# Nanobody variants against an FeS cluster biogenesis domain-containing protein

Target, an FeS cluster biogenesis domain-containing protein from the Parcubacteria group: MTFFVADDAFDYIVEARNNAGKQHCDYMRVYIREDVKSCCGPAYGFEFAEYSEPQDYYLPFEKRGVGILRVLIDPKWKDILNNVEIVLVDMPMVPMGKGLKIKNPNVRSKCACGN

Starting nanobody (VHH): DVQLVESGGGLVQAGGSLRVSCAASGRISSISIMGWFRQAPGKEREFVAAIALAGGSTYYADSVKGRFTISRDSAKNTVYLQMNSLKPEDTAVYYCAAFRSLPIANDDDDRGSDYWGQGTQVTVSS

Predicted structure:
């Protein structure tokens, strides 16, 4: 399984972990929100976690002088989350004007509801 | 859910000071950052200031750095924005906002991890 985190997105995630008081959480779970119906592709979620589950896919990232990040993915999403990249994007309606986006080559970007 | 109530807006002369506050209630344990946005008539809502609730780190828009100070009282779940050296350009509705986790740009689902107050008017006369 292949997964990418852009260099500036990595720095942003580590800062966000500190802002949330989650410095003890080495893991970040990446998942698809099952509580949301969407006609325009997956709604993604990120959650800092202290522990993994035995069946999780484990993808380590580290940057010297910044920190470590261990991505966890439930096997049920391995195909849809394969080859995705987490990137930093402008989001003017949030603090600091930045947020994360998942670039997913497995999903068409065009909204089915809009056809 | 989280409820945000702003107070402390009003009319002030240029060069004056004003303090606005935002009281949070409800499921506030899920919030990681609180802050202020503002919207002047005919303009887009813009970021003003934010504070991280766990570590107290503060963030400011360039237009307010050195003039505005964000702070919080964790015992009261209240965030304050002290606005000094006010200019007519600071005239806006000031909105309190709270964010549950990492901001995520989901293409077709904006069902939020964010909460907004109703806003408080700040008017700076020349």
């Amino acid at each position: 399984m292949t997964f990418f985190v852009a260099d500036d997105a990595f720095d942003y995630i580590v800062e966000a972990r500190n802002n949330a008081g989650k410095q003890h959480c080495d893991y970040m779970r990446v998942y698809i929100r099952e509580d949301v119906k969407s006609c325009c592709g997956p709604a993604y979620g990120f959650e800092f976690a202290e522990y993994s589950e035995p069946q999780d896919y484990y993808l380590p990232f580290e940057k010297r002088g910044v920190g470590i990040l261990r991505v966890l993915i439930d096997p049920k999403w391995k195909d849809i989350l394969n080859n995705v990249e987490i990137v930093l994007v402008d989001m003017p309606m949030v603090p600091m004007g930045k947020g994360l986006k998942i670039k997913n080559p497995n999903v068409r970007s065009k909204c089915a509801c809009g056809n | 859910d989280v409820q945000l109530v702003e107070s402390g807006g009003g009319l002030v002369q240029a060069g004056g000071s004003l303090r606005v506050s935002c009281a949070a209630s409800g499921r506030i344990s899920s919030i990681s950052i609180m802050g202020w946005f503002r919207q002047a008539p005919g303009k887009e809502r813009e970021f003003v200031a934010a504070i991280a609730l766990a570590g107290g780190s503060t963030y400011y828009a360039d237009s307010v750095k050195g003039r505005f100070t964000i702070s919080r009282d964790s015992a009261k779940n209240t965030v304050y924005l002290q606005m000094n050296s006010l200019k007519p350009e600071d005239t806006a509705v000031y909105y309190c906002a709270a964010f549950r986790s990492l901001p995520i740009a989901n293409d077709d689902d904006d069902r939020g991890s964010d909460y907004w107050g109703q806003g408080t008017q700040v008017t700076v006369s020349s």

The site spans a target helix (Y12 to A20), neighboring strands carrying F46, F48 and L100, and a loop from M91 to M96. The nanobody's CDR2 meets the helix, its CDR3 lies along the strands, and framework residues cover the loop. Numbering is sequential along each chain.

Nothing here has been assayed: the structures and all effects on binding are a model's predictions. Each variant is made from, and compared with, the parent sequence, meaning the best design up to that point.

## A52W

A52W, in CDR2, ranks higher than the starting design. Alanine touches only the target's N19, whereas tryptophan spreads over A16, N19 and A20. The small alanines of this helix probably leave a surface that a broad ring can cover. W52 joins the parent sequence.

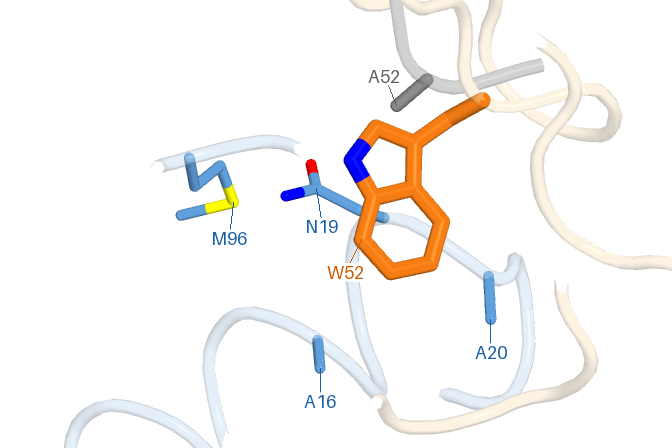
A52W beside target A16, N19, A20 and M96, with the old side chain gray, the new one orange and target residues blue. In every panel, a dashed line is a polar contact in that particular model; a bond that most other predictions lack is treated as absent in the text.

## S101E

With S101E in CDR3, the nanobody is more likely to bind, by the model. Serine only grazes target F46 and F48. Glutamate packs against F48 and forms a salt bridge with target K22, so the gain plausibly comes from having both the reach and the complementary charge. E101 is carried forward.

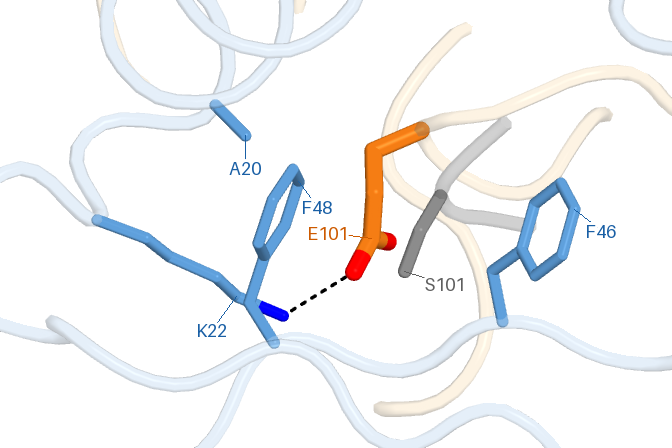
S101E with target A20, K22, F46 and F48.

## I33L

The CDR1 swap I33L leaves the ranking about level. Both isomers rest on target P95, which suggests that this hydrophobic contact tolerates either branching pattern. The parent sequence keeps I33.

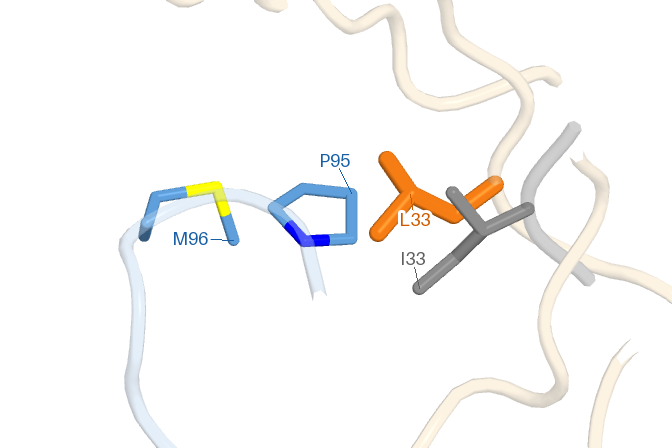
I33L next to target P95 and M96.

## S57E/Y59F/F99L

S57E/Y59F in CDR2, together with F99L in CDR3, ranks lower. Each position keeps its partners: 57 brushes target N19, 59 lies on M96, and 99 on V94 and P95. Nearby, however, binder L102 loses target Y12 and A16. That loosening may matter, but it cannot be assigned to any one swap, and all three are dropped.

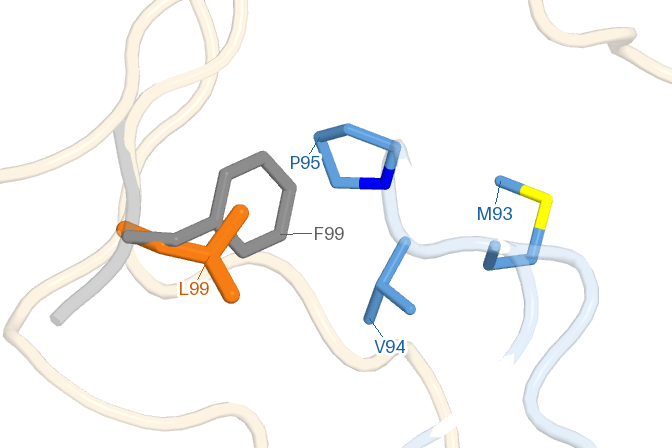
F99L with target M93, V94 and P95.

## G112A

G112A makes no appreciable difference to the ranking. Glycine and alanine at this CDR3 position both sit at the fringe of target R33, so the added methyl has little to engage. G112 stays.

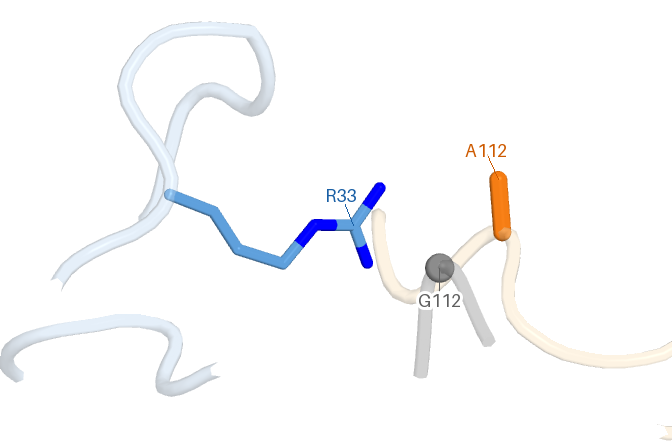
G112A near target R33.

## L102Y

The model finds L102Y far less likely to bind. This CDR3 leucine nestles between the target's helix and strands, against Y12, I13, A16, F46, F48 and L100. Tyrosine retains only A16 and F48 and reaches A20 instead. Its long, polar-tipped ring appears unable to settle into the hydrophobic pocket, and L102 is retained.

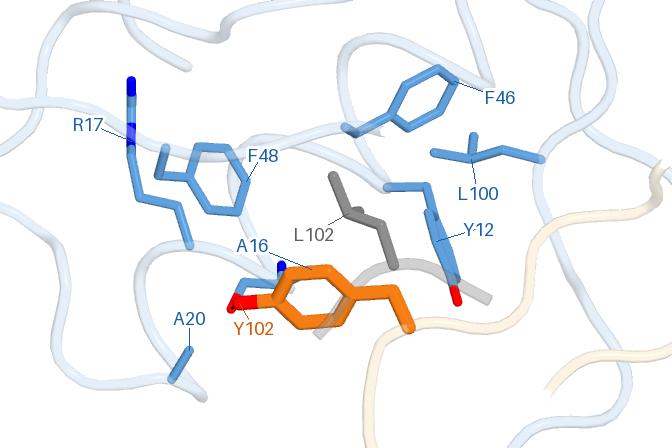
L102Y among target Y12, A16, R17, A20, F46, F48 and L100.

## I104V

I104V, in CDR3, ranks about the same as the parent sequence. Isoleucine lies on target G45 and F46, and valine on Y44 and F46. The shorter branched side chain seems to cover this strand adequately, but brings no advantage and is not adopted.

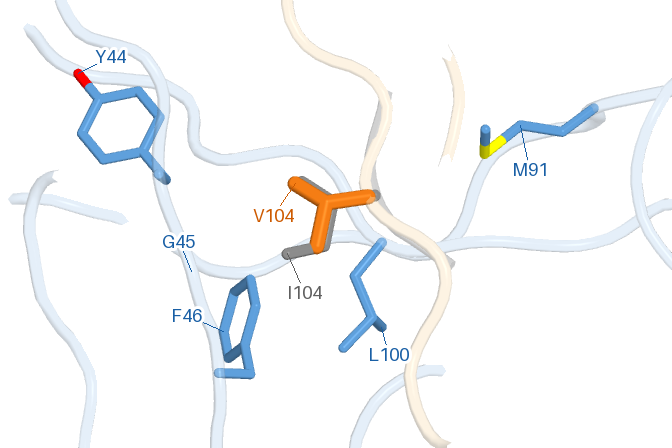
I104V with target Y44, G45, F46, M91 and L100.

## L102F

L102F ranks lower, though by less than the tyrosine variant. Phenylalanine keeps most of leucine's partners but loses target I13. Lacking a hydroxyl may help it enter the pocket, yet a flat ring apparently fits less well than a branched chain. The parent sequence is unchanged.

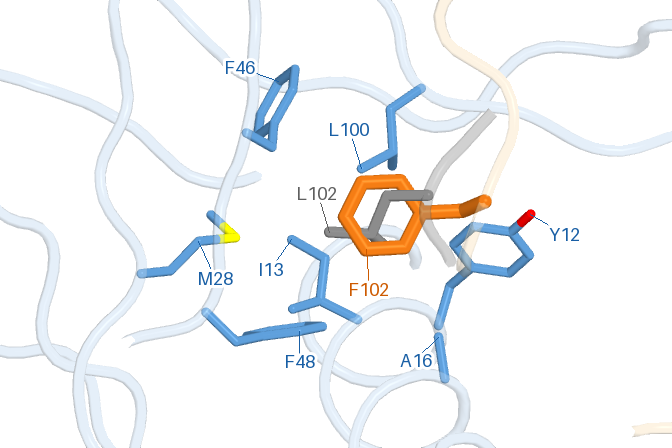
L102F among target Y12, I13, A16, M28, F46, F48 and L100.

## E101I

E101I makes binding less likely, by the model. Isoleucine still touches target F48 and adds A16 and A20, but cannot form the salt bridge with K22. Since glutamate outranks both serine and isoleucine, the charge pair appears to be worth more here than extra hydrophobic contact. E101 remains.

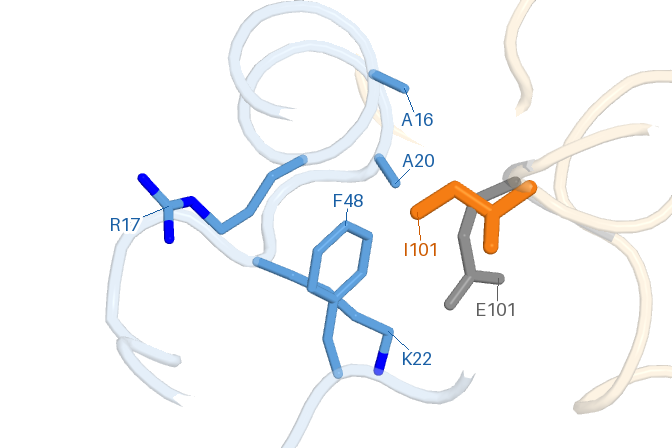
E101I with target A16, R17, A20, K22 and F48.

## S32W

S32W, in CDR1, lowers the ranking. Serine is only marginally in contact with target A20, while tryptophan presses on A20, K22 and F48. Binder E101 loses both its K22 salt bridge and its F48 contact, and binder F99 loses target V94. The ring seems to crowd out a more useful neighbor, and the swap is discarded.

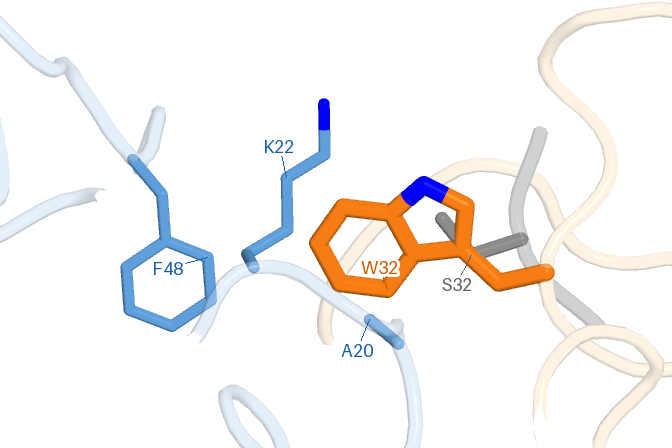
S32W beside target A20, K22 and F48.

## L102A

A large drop in ranking follows L102A. Of leucine's partners, alanine reaches only target Y12 and F46, presumably leaving much of the pocket empty. Framework W116 also loses target M93. With smaller and larger residues both ranking lower, leucine appears well matched to the space, and it stays.

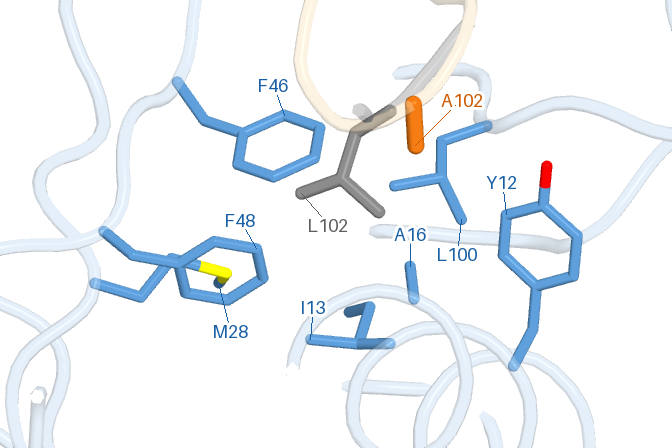
L102A among target Y12, I13, A16, M28, F46, F48 and L100.

## A105L

For A105L, in CDR3, the ranking is essentially unchanged. Leucine preserves alanine's contact with target M91 and the backbone hydrogen bond to L100, and extends to V89. Binder L102 meanwhile loses target A16. There is room for the larger side chain but no evident net benefit, so the parent sequence keeps A105.

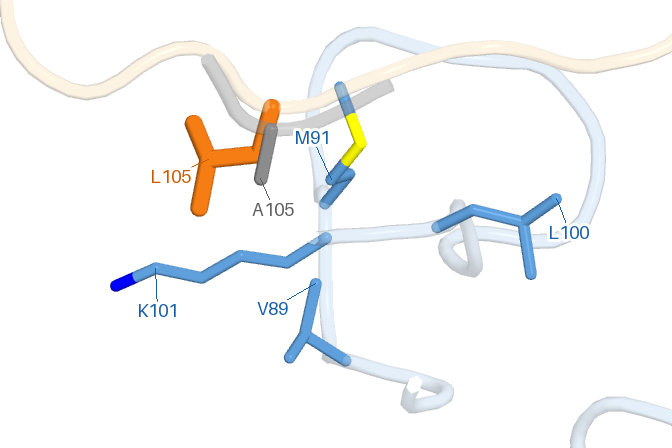
A105L with target V89, M91, L100 and K101.

## G112I

G112I is about as likely to bind as the parent sequence, by the model. Glycine's faint contact with target R33 disappears, and isoleucine finds no lasting partner. As with alanine, the side chain seems to lie outside the working interface, and the swap is not kept.

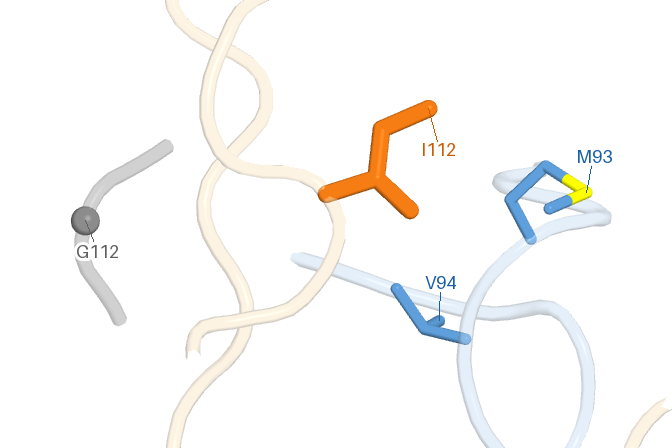
G112I with target M93 and V94, the old binder laid onto the new pose.

## E101Y/L102R/D109Q

The CDR3 variant E101Y/L102R/D109Q ranks lower. Tyrosine gives up the salt bridge and only skims target A20 and K22, while arginine holds none of leucine's pocket contacts. Q109, unlike the aspartate it replaces, engages the target, hydrogen bonding to R33 and the backbone of Y44.

The nanobody also shifts on the target, and binder A50, W52 and A54 each lose contact. Removing E101 and L102 is the likely cost, given the single swaps at those positions, but the effect of D109Q cannot be separated. None is carried forward.

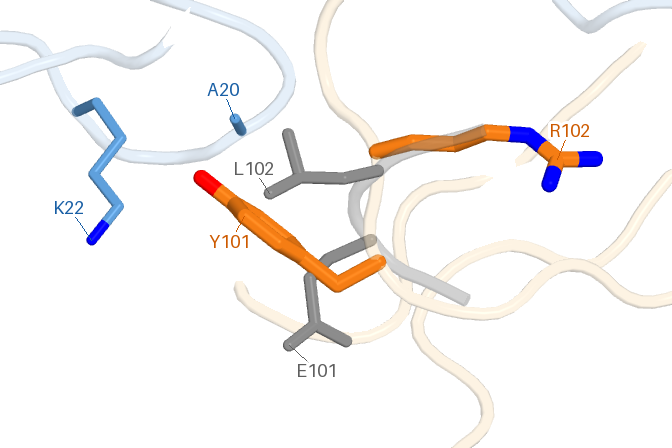
L102R and E101Y near target A20 and K22, the old binder laid onto the new pose.

## G55A/A105L/S113N

G55A/A105L/S113N ranks higher. In CDR2, G55 scarcely meets target N19, whereas A55 packs against it and makes a backbone-to-backbone hydrogen bond. L105 again adds target V89 while keeping M91 and the bond to L100. In CDR3, N113 loses serine's slight contact with target R33, and binder R100 no longer sits close to that like charge.

A105L alone also relieves this charge pairing without changing the ranking, so the new hold on N19 is a plausible source of the gain. No variant isolates G55A or S113N, however. All three swaps enter the parent sequence.

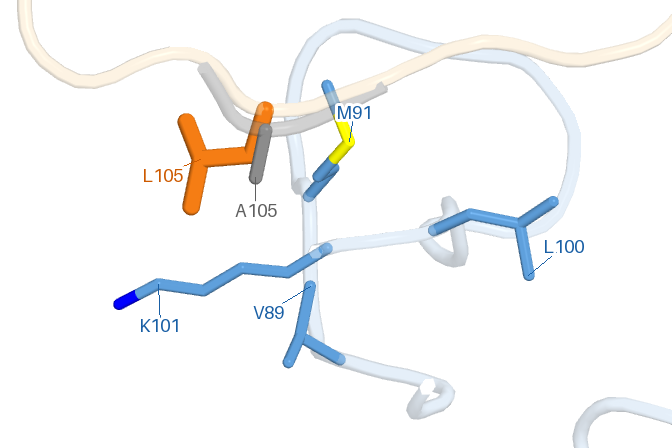
A105L, from the combined variant, with target V89, M91, L100 and K101.

## S32Y/F99W/I104V

S32Y/F99W/I104V is much less likely to bind, by the model. Y32 packs on target A20 and F48, where serine only brushes A20. W99 keeps target P95 but loses V94, and V104 stays on F46. The binding position moves, the salt bridge from binder E101 to target K22 breaks, and framework F37 and R45 lose target V94 and M93, respectively.

The broken salt bridge echoes S32W, and I104V is neutral alone in an earlier parent sequence. This points to one or both aromatic swaps without distinguishing them. The variant is set aside.

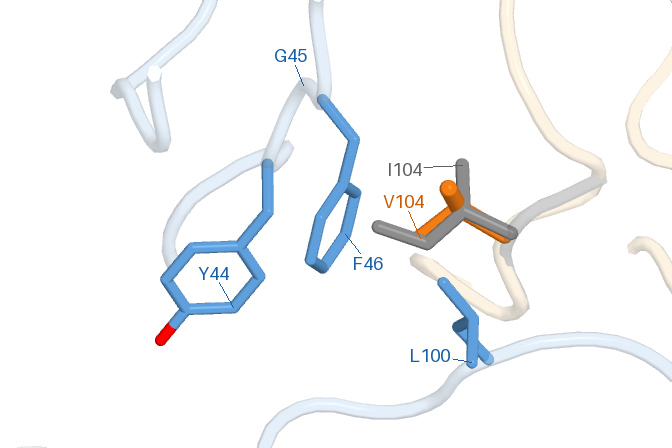
I104V, from the combined variant, with target Y44, G45, F46 and L100.

## Final design

The best design overall carries A52W/G55A/S101E/A105L/S113N. It ranks far higher than the start, and its predicted interface is moderately confident.

Final sequence: DVQLVESGGGLVQAGGSLRVSCAASGRISSISIMGWFRQAPGKEREFVAAIWLAAGSTYYADSVKGRFTISRDSAKNTVYLQMNSLKPEDTAVYYCAAFRELPILNDDDDRGNDYWGQGTQVTVSS

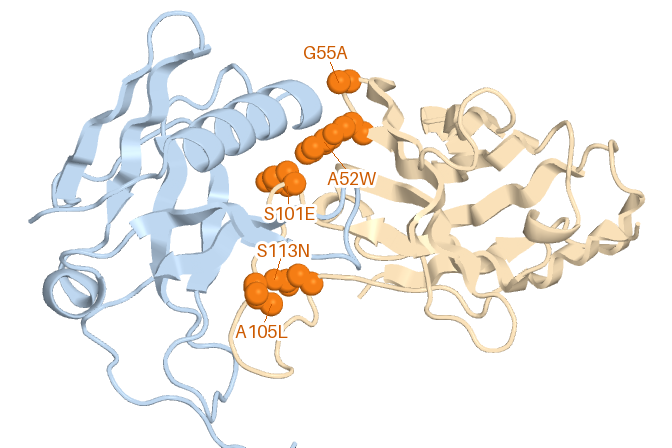
The final complex, with the target pale blue, the binder pale orange and side chains that differ from the start as orange spheres.

## What the target wants from a binder

The predictions favor a medium-sized, branched hydrophobic residue at binder position 102, filling the pocket formed by target Y12, I13, F46, F48 and L100. Leucine outranks alanine, phenylalanine and tyrosine there. Next to it, they favor glutamate at 101, paired with target K22. On the target helix, they favor a broad aromatic at 52 over A16, N19 and A20, and possibly alanine at 55 against N19.

The modelled interface also rests on backbone hydrogen bonds from binder P103 and L105 to target L100. Binder I33, F37, R45, F47, F99 and W116 cover the target's M93 to P95 stretch, though most of these are not varied. Similar hydrophobic residues are tolerated at 33 and 104, position 105 accepts alanine or leucine, and 112 appears indifferent to the swaps tried.

The predictions argue against shrinking or enlarging L102, trading the charge at 101 for hydrophobic contact, or placing a bulky ring at 32, where it appears to displace the salt bridge to target K22.